Changing a nanobody against a DUF1854 protein

The target is a DUF1854 domain-containing protein from Candidatus Firestonebacteria.

Target sequence: MNILDPKKIKIEKDLKGSLVLNAGDGKKYQRVSFILLFPFTDTENYISAVIKNGAEYNEIGIIEHIKDLPGKIRGFVKEDLKLRYFVPEIRDIRSIATKYWFHEFDVITDRGEKKFYLRNVREGVRFKTDSSIVITDMEKNRYKIPDYRRLSSKARTELDRILL

Starting nanobody, numbered sequentially along the chain: QVQLVESGGGLVQAGGSLRLSCAASGSSISGYLMGWYRQAPGKQREVVATSLSESFIAYADSVKGRFTISRDNDKNTVDLQMNNLKPEDTADYYCRALELDGIYGGGDYWGQGTQVTVSS

In silico complex, binder last:
């Protein structure tokens, strides 16, 4: 098990916003993701750094304690974990526009306004219960509606139009 | 879809050893964070050990040095070797497969569990 030295780690973003990791081994790792080994119970310890290749991944190393990272580096790791493990909540739907084969969602979330695109509503919009919905966009980002029935009348009408 | 079947539980004396095995079917475990969890009567389920790969492994503090998790992606199995067992290790033990791509919309599968009882 390769434990990364927190004093030797460098992280930066490339032109596309992906994370680039220098692990202190003389290599730069492109498009790095961070995975919790204890998701839901420990968000600050045993964080694996990996590169995902389809269903497989290349292992870089493990960060034992996020608090040992310098503040800027810790911020990059925390941001990646937040995007992966904390799904934005849709509070309102301003519009859903159909453009050829795509649906453009213009929504208000707990993290601000978002526009995203779906190609296939049947695959991208899934009920988890009779009223809770998870939406996966074309870029594989996820959004949740905890209770469809609590949306405004306008928002429900917009969503019903494409679901029905 | 992943189906998980645990085996190897039973009654053992304190200080003894048991090996639990989790056999997966329906899909390869290579894309999953595999784990062993346990739940004693009246208590919340807790993590025991997890494995992202054969080498990317984490243990709960209460089992470090006594338990060893191992996975075999070719055999599609995840085992838990439990040594120096204590009465407080008595619990139902569960195998879990958590898909890496997403916590909400990705797969999160549990086995039915296997009982471990450690007598004093």
């Amino acid at each position: 098990m390769n434990i990364l030295d927190p004093k030797k780690i460098k992280i930066e973003k490339d032109l596309k916003g992906s994370l680039v990791l220098n692990a202190g081994d003389g290599k730069k790792y492109q498009r790095v993701s961070f995975i919790l080994l204890f998701p839901f119970t420990d968000t600050e310890n045993y964080i694996s750094a990996v590169i995902k290749n389809g269903a497989e991944y290349n292992e870089i190393g493990i960060i034992e304690h996020i608090k040992d990272l310098p503040g800027k580096i810790r911020g990059f790791v925390k941001e990646d974990l937040k995007l992966r493990y904390f799904v934005p909540e849709i509070r309102d739907i301003r519009s859903i526009a159909t453009k050829y084969w795509f649906h453009e969602f213009d929504v208000i979330t707990d993290r601000g306004e978002k526009k995203f695109y779906l190609r296939n509503v049947r695959e991208g919009v899934r009920f988890k219960t009779d009223s809770s919905i998870v939406i996966t966009d074309m870029e594989k980002n996820r959004y949740k509606i905890p209770d469809y029935r609590r949306l405004s009348s306008k928002a429900r009408t917009e969503l019903d139009r494409i679901l029905l | 879809q992943v189906q998980l079947v645990e085996s190897g539980g039973g009654l053992v004396q304190a200080g003894g050893s048991l090996r639990l095995s989790c056999a997966a079917s329906g899909s390869s475990i290579s894309g999953y964070l595999m784990g062993w969890y346990r739940q004693a009567p009246g208590k919340q389920r807790e993590v025991v050990a997890t494995s992202l790969s054969e080498s990317f492994i984490a243990y709960a503090d209460s089992v470090k040095g006594r338990f060893t998790i191992s996975r075999d992606n070719d055999k599609n199995t995840v085992d838990l070797q439990m040594n120096n067992l204590k009465p407080e290790d008595t619990a139902d033990y569960y195998c879990r497969a958590l898909e890496l791509d997403g916590i909400y919309g990705g797969g999160d599968y549990w086995g039915q569990g296997t009982q471990v009882t450690v007598s004093s």

All structures here are predictions, and every verdict on binding is computed from them rather than measured.

The first candidate makes the changes Leu52→Val/Phe56→Tyr/Gly102→His/Tyr104→Leu. The binder's Leu52 rests on the target's Ile35 and Leu37, Phe56 on Ser48, Glu59, Gly61 and Ile62, and Tyr104 on Val87, while Gly102 has no regular partner. It scores far below the starting design. No reliable binding arrangement emerges, so the damage cannot be traced to any one change.

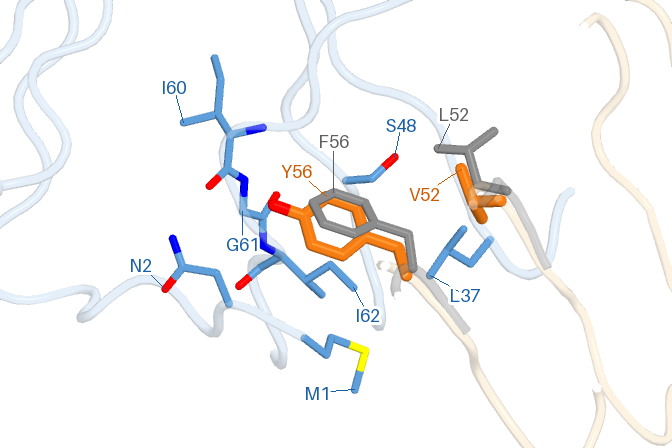
Phe56→Tyr and Leu52→Val overlaid on the earlier pose near the target's Leu37, Ser48 and Ile62, with old side chains gray, new ones orange and target residues blue. Throughout, dashed lines are the polar contacts of just the one model drawn; the text follows the consensus of the predictions, so the two can differ.

Gly106→Pro alters a CDR3 residue that makes no lasting contact. The prediction is essentially unchanged, and the starting design stays. Proline finds no partner either, and small gains elsewhere, including a backbone hydrogen bond to the target's Ala55, seem to offset lost contacts with its Tyr46.

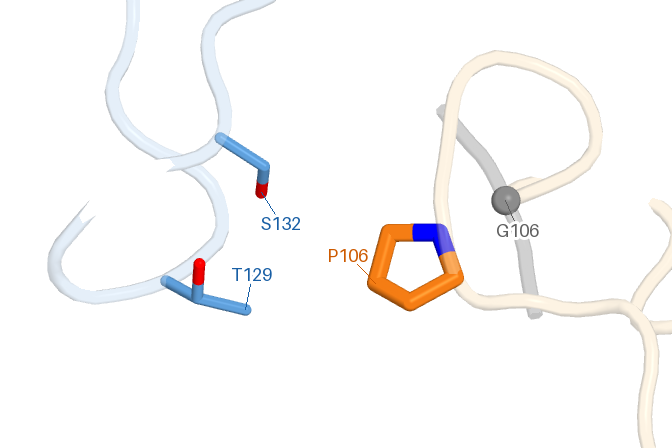
Gly106→Pro near the target's Thr129 and Ser132.

Phe56→Leu replaces the CDR2 ring lying against the target's Ser48, Glu59, Gly61 and Ile62. The modelled interface improves greatly, and this becomes the best design so far. Leucine touches the same residues, and the neighboring Ile57 picks up the target's Met1, though some packing on its Leu37 and Pro39 goes. The contacts alone do not explain so large a gain; a smaller, branched side chain may simply sit more comfortably against this strand.

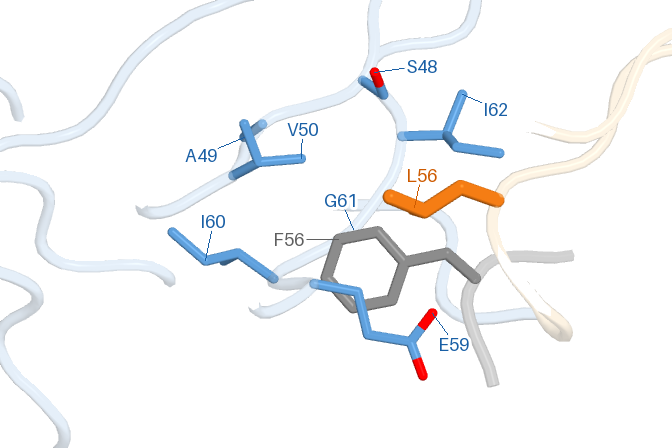
Phe56→Leu beside the target's Ser48, Glu59, Gly61 and Ile62.

Next comes Ser30→Gly/Leu52→Tyr/Leu56→Phe/Ile103→Ser. Ser30 grazes the target's Ala55 and Glu56, Leu52 lies on Ile35, Leu56 occupies the patch around Gly61, and Ile103 meets Phe40 and Tyr85. By the model, this candidate is much less likely to bind than the best design so far, and it has no dependable pose. Undoing the leucine at 56 probably contributes, but the other changes may too.

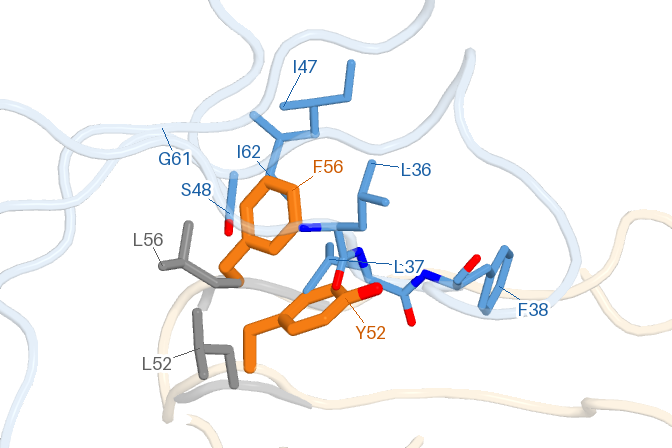
Leu52→Tyr and Leu56→Phe overlaid on the earlier pose near the target's Leu37, Ser48 and Ile62.

In Gly31→Ser/Tyr59→His/Tyr104→Thr/Gly105→Leu, the outgoing Tyr104 leans on the target's Val87. The others make only glancing contact: Gly31 with Ala55, Tyr59 with Phe38 and Tyr46, and Gly105 with Arg142. The candidate comes out ahead in the prediction, and all its changes are carried forward. Leu105 now lies against the target's Lys128, Ser132, Lys144 and Pro146, and Thr104 against Phe40, while the binder's Asp101 switches its salt bridge from Lys52 to Lys128. Leucine can cover proline and the hydrocarbon stems of lysines as glycine cannot, a plausible source of the gain, though it is not tested alone.

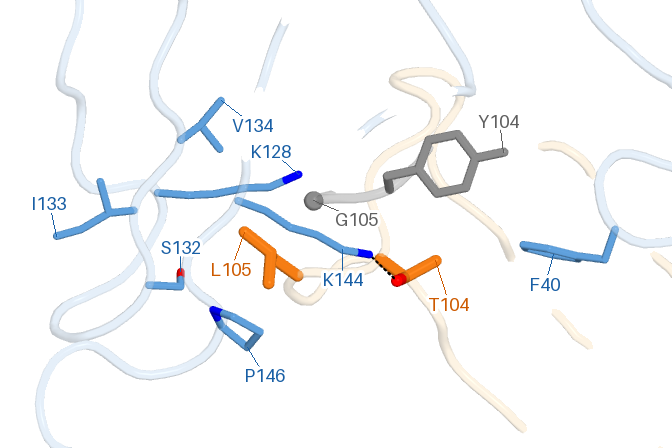
Tyr104→Thr and Gly105→Leu with the target's Phe40, Lys128, Ser132, Lys144 and Pro146.

Leu52→Tyr/Ser53→Asn/Leu56→Phe/Asp101→Ile touches both CDR2 and CDR3. The two leucines cover the target's Ile35 and the Gly61 patch, Ser53 hydrogen-bonds to Glu59, and Asp101 pairs with Lys128 and makes a backbone hydrogen bond to Arg142. The modelled interface deteriorates sharply, to the point that the binder cannot be placed with confidence. Isoleucine cannot form a salt bridge, and two larger rings may crowd CDR2, but these effects cannot be separated.

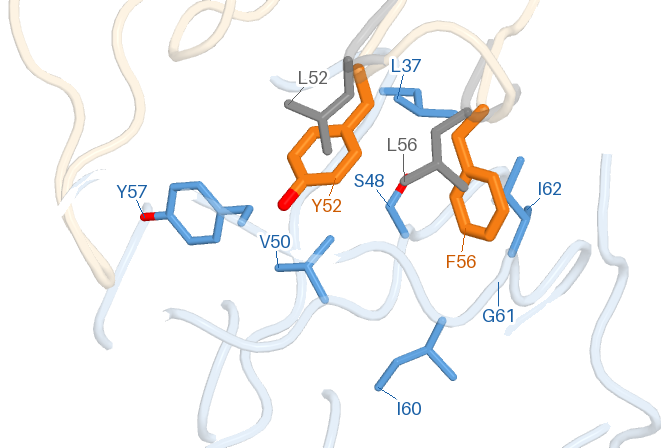
Leu56→Phe and Leu52→Tyr overlaid on the earlier pose near the target's Leu37, Val50 and Ile62.

Another candidate carries Ser31→Pro/Ser53→Asn/Leu56→Phe/Ala58→Pro. Ser31 brushes the target's Ala55, Ser53 bonds to Glu59, Leu56 lies on Glu59, Gly61 and Ile62, and Ala58 nestles against Leu37, Phe38 and Tyr46. It is predicted to bind worse and is dropped. Asn53 bonds instead to the backbone of the target's Tyr57, Phe56 only skims Met1, and Pro58 only skims Phe38. CDR2 appears to have given up much of its close nonpolar fit.

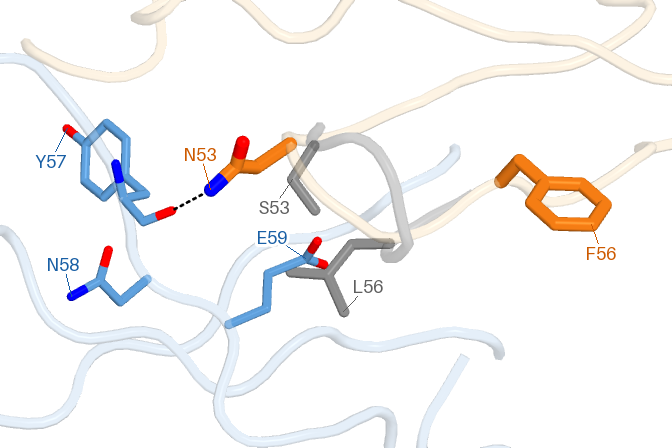
Leu56→Phe and Ser53→Asn, with the target's Tyr57, Asn58 and Glu59.

Leu56→Arg puts a long, charged side chain where leucine meets the target's Glu59, Gly61 and Ile62. This scores far below the best design so far, with no trustworthy pose. Despite the nearby glutamate, the site seems to favor compact nonpolar packing over a positive charge.

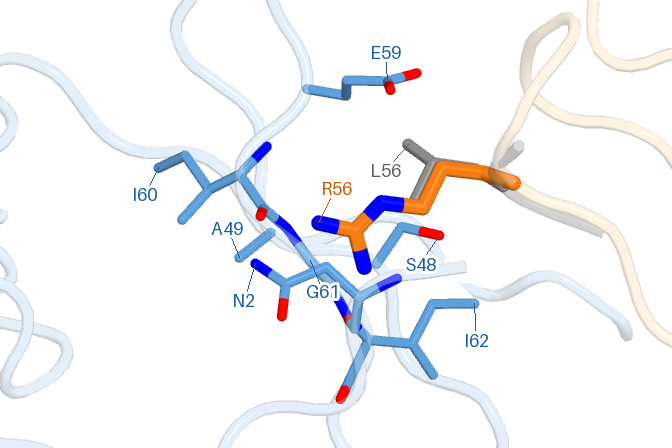
Leu56→Arg overlaid on the earlier pose near the target's Glu59, Gly61 and Ile62.

With Leu56→Phe/Ile57→Thr/Ile103→Val/Leu105→Gly, the leucines on the Gly61 and Lys144 patches are both replaced, along with Ile57 on the target's Met1 and Ile103 on its Val87 and Val134. The candidate falls far behind in the prediction. Phe56 still covers its patch, but Gly105 holds nothing, Thr57 and Val103 make only faint contacts, and the Asp101 salt bridge to the target's Lys128 disappears. A looser CDR3 probably adds to the cost of phenylalanine.

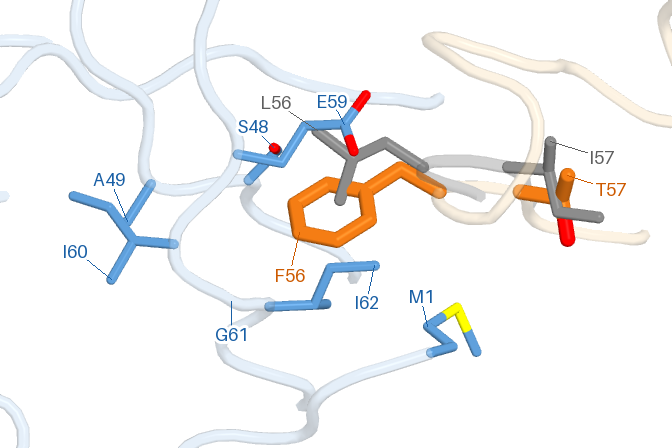
Leu56→Phe and Ile57→Thr near the target's Met1, Ser48, Glu59 and Ile62.

Ser55→Arg/Ile57→Thr/Ile103→Val/Thr104→Leu repeats two of those changes, at the isoleucines on the target's Met1 and on Val87 and Val134. It also replaces Ser55, which hydrogen-bonds to Glu59, and Thr104, which touches Phe40. The modelled interface improves, making this the best design so far. Arg55 lies along the target's Glu59, forming a salt bridge and a backbone hydrogen bond. Val103 packs against Val134 and Lys144, with a backbone hydrogen bond to the latter, and Leu104 stays on Phe40. Charge pairing and a snugger CDR3 could both help. Since Thr57 and Val103 are tolerated here, the previous loss more likely arose at 56 and 105.

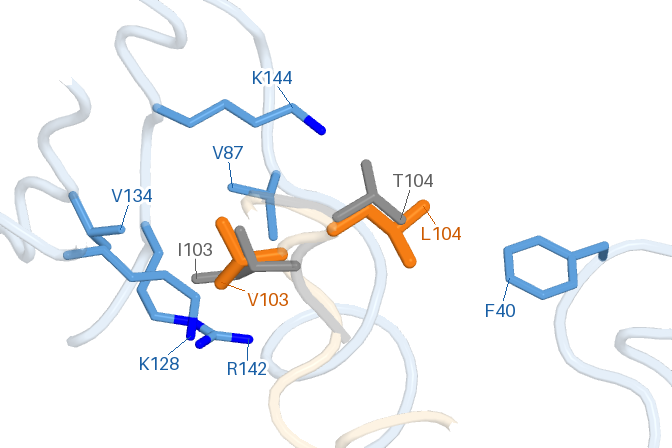
Ile103→Val and Thr104→Leu with the target's Phe40, Val134 and Lys144.

In Ser30→Ala/Leu33→Gln/Ser53→Gln/Leu105→Gly, the outgoing Ser30 lightly touches the target's Ala55 and Glu56, Leu33 covers Leu37 and Pro39, Ser53 bonds to Glu59, and Leu105 fills the Lys144 patch. The model finds it much less likely to bind. The binder shifts, with Gln33 bonding to the target's Leu36 backbone and Tyr85, and Gln53 to the Tyr57 backbone. Those bonds apparently do not repay the packing lost at 105 and on the target's Ile35, Leu37 and Phe38.

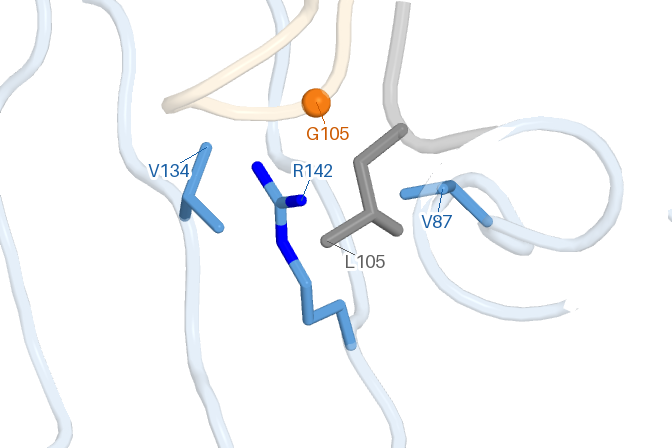
Leu105→Gly near the target's Val87, Val134 and Arg142.

Leu56→Phe/His59→Tyr/Leu104→Ile/Leu105→Gly replaces the leucines on the target's Gly61 patch, Phe40 and Lys144 patch, plus a histidine that grazes Phe38. Predicted binding is far worse. Ile104 turns to the target's Val87 and Lys144, Gly105 makes only fleeting contact, and backbone hydrogen bonds to Glu59, Arg142 and Lys144 vanish. Once more, Phe56 and Gly105 are the likely suspects, though neither is isolated.

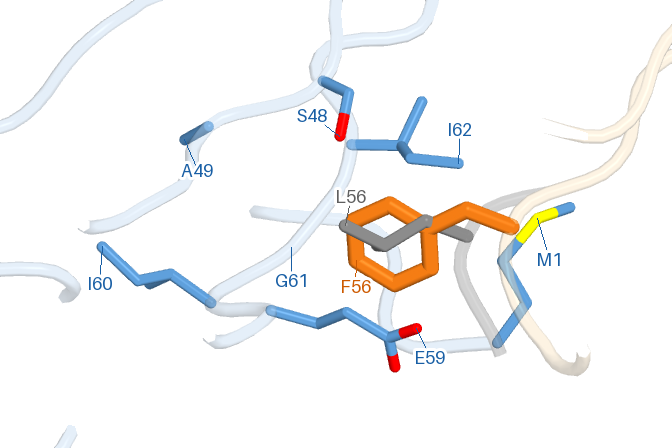
Leu56→Phe beside the target's Ser48, Glu59, Gly61 and Ile62.

Gly106→Gln adds a side chain where glycine just reaches the target's Lys128. It scores below the best design so far. Glutamine finds no partner, and despite some new contacts elsewhere, the binder's Glu99 loses its salt bridge to Lys128 and Asp101 its backbone bond to Arg142. The effect looks indirect, perhaps a rearranged loop. Proline made little difference here earlier, before Leu105 was in place, so glycine need not be essential.

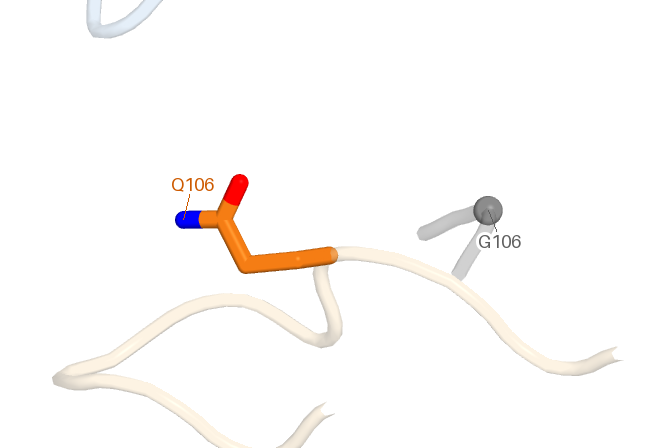
Gly106→Gln, with no target residue close enough to draw.

Leu105→Tyr places a ring where leucine meets the target's Lys128, Ser132, Lys144 and Pro146. The candidate comes out behind in the prediction. Tyrosine keeps only Lys128 and Ser132, and the binder's Glu99 and Asp101 lose their salt bridges to Lys128. Fit seems to matter more than bulk, with leucine seating the loop so that its acidic residues can pair.

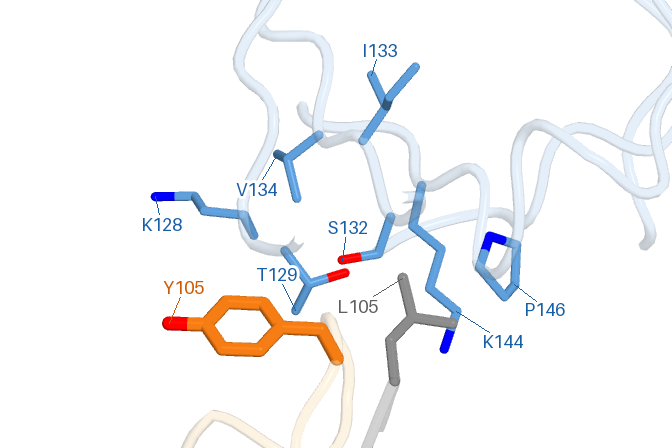
Leu105→Tyr among the target's Lys128, Ser132, Lys144 and Pro146.

Ser31→Leu/Leu56→Tyr/Leu104→Ile/Leu105→Gly changes a serine at the edge of the target's Ala55 and the leucines on its Gly61 patch, Phe40 and Lys144 patch. The modelled interface deteriorates badly, and no convincing pose remains. This fits the earlier trouble with a ring at 56 and glycine at 105, without showing which matters more.

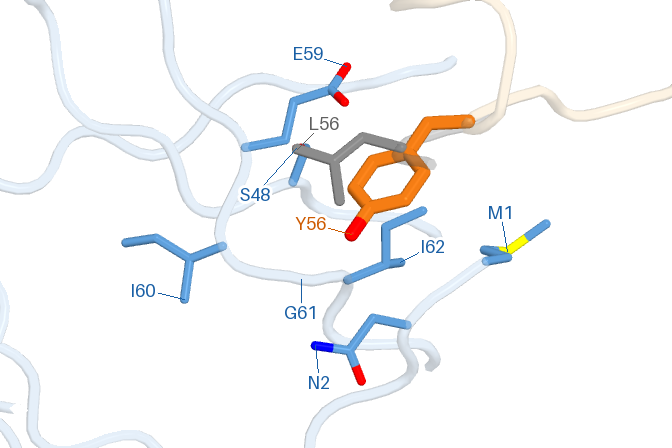
Leu56→Tyr near the target's Ser48, Glu59, Gly61 and Ile62.

Glu54→Ser removes a negative charge that sits at the fringe of the target's Glu59. The candidate scores about level with the best design so far and is not adopted. Serine stays just as peripheral, suggesting that there was little repulsion to relieve.

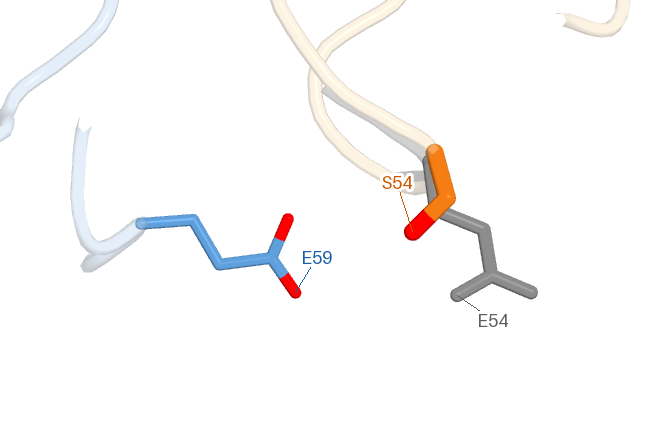
Glu54→Ser near the target's Glu59.

The best design overall is the one reached with Ser55→Arg/Ile57→Thr/Ile103→Val/Thr104→Leu. It has a confidently modelled interface and is predicted to bind far better than the start.

Final sequence: QVQLVESGGGLVQAGGSLRLSCAASGSSISSYLMGWYRQAPGKQREVVATSLSERLTAHADSVKGRFTISRDNDKNTVDLQMNNLKPEDTADYYCRALELDGVLLGGDYWGQGTQVTVSS

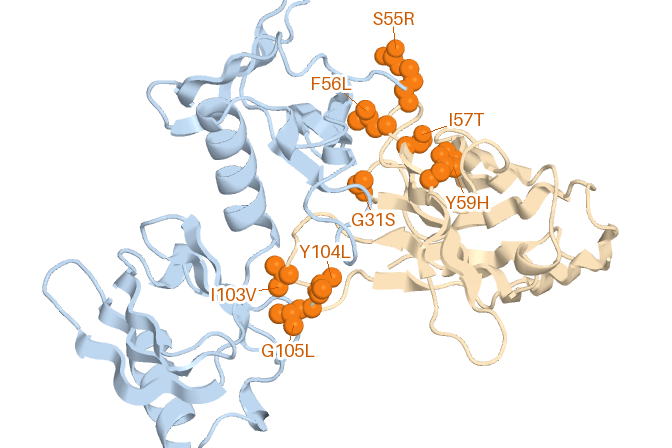
The final complex, with the target pale blue, the binder pale orange and side chains that differ from the start as orange spheres.

The predictions favor compact nonpolar side chains at two binder positions: leucine at 56 against the target's Glu59, Gly61 and Ile62, and leucine at 105 against its Lys128, Ser132, Lys144 and Pro146. Between them, the binder's Leu33, Val47, Thr50, Leu52, Ala58 and Leu104 cover the hydrophobic stretch from the target's Ile35 to Phe40, and Val103 sits on Val134 and Lys144. The favored polar pairings are the binder's Ser53 and Arg55 with the target's Glu59, and its Glu99 and Asp101 with Lys128, although no single change tests them. Position 54 has room to vary. Single changes argue against phenylalanine or arginine at 56, tyrosine at 105 and glutamine at 106. Combined changes also warn, less directly, against tyrosine at 52 or 56, amides at 53 and a return to glycine at 105.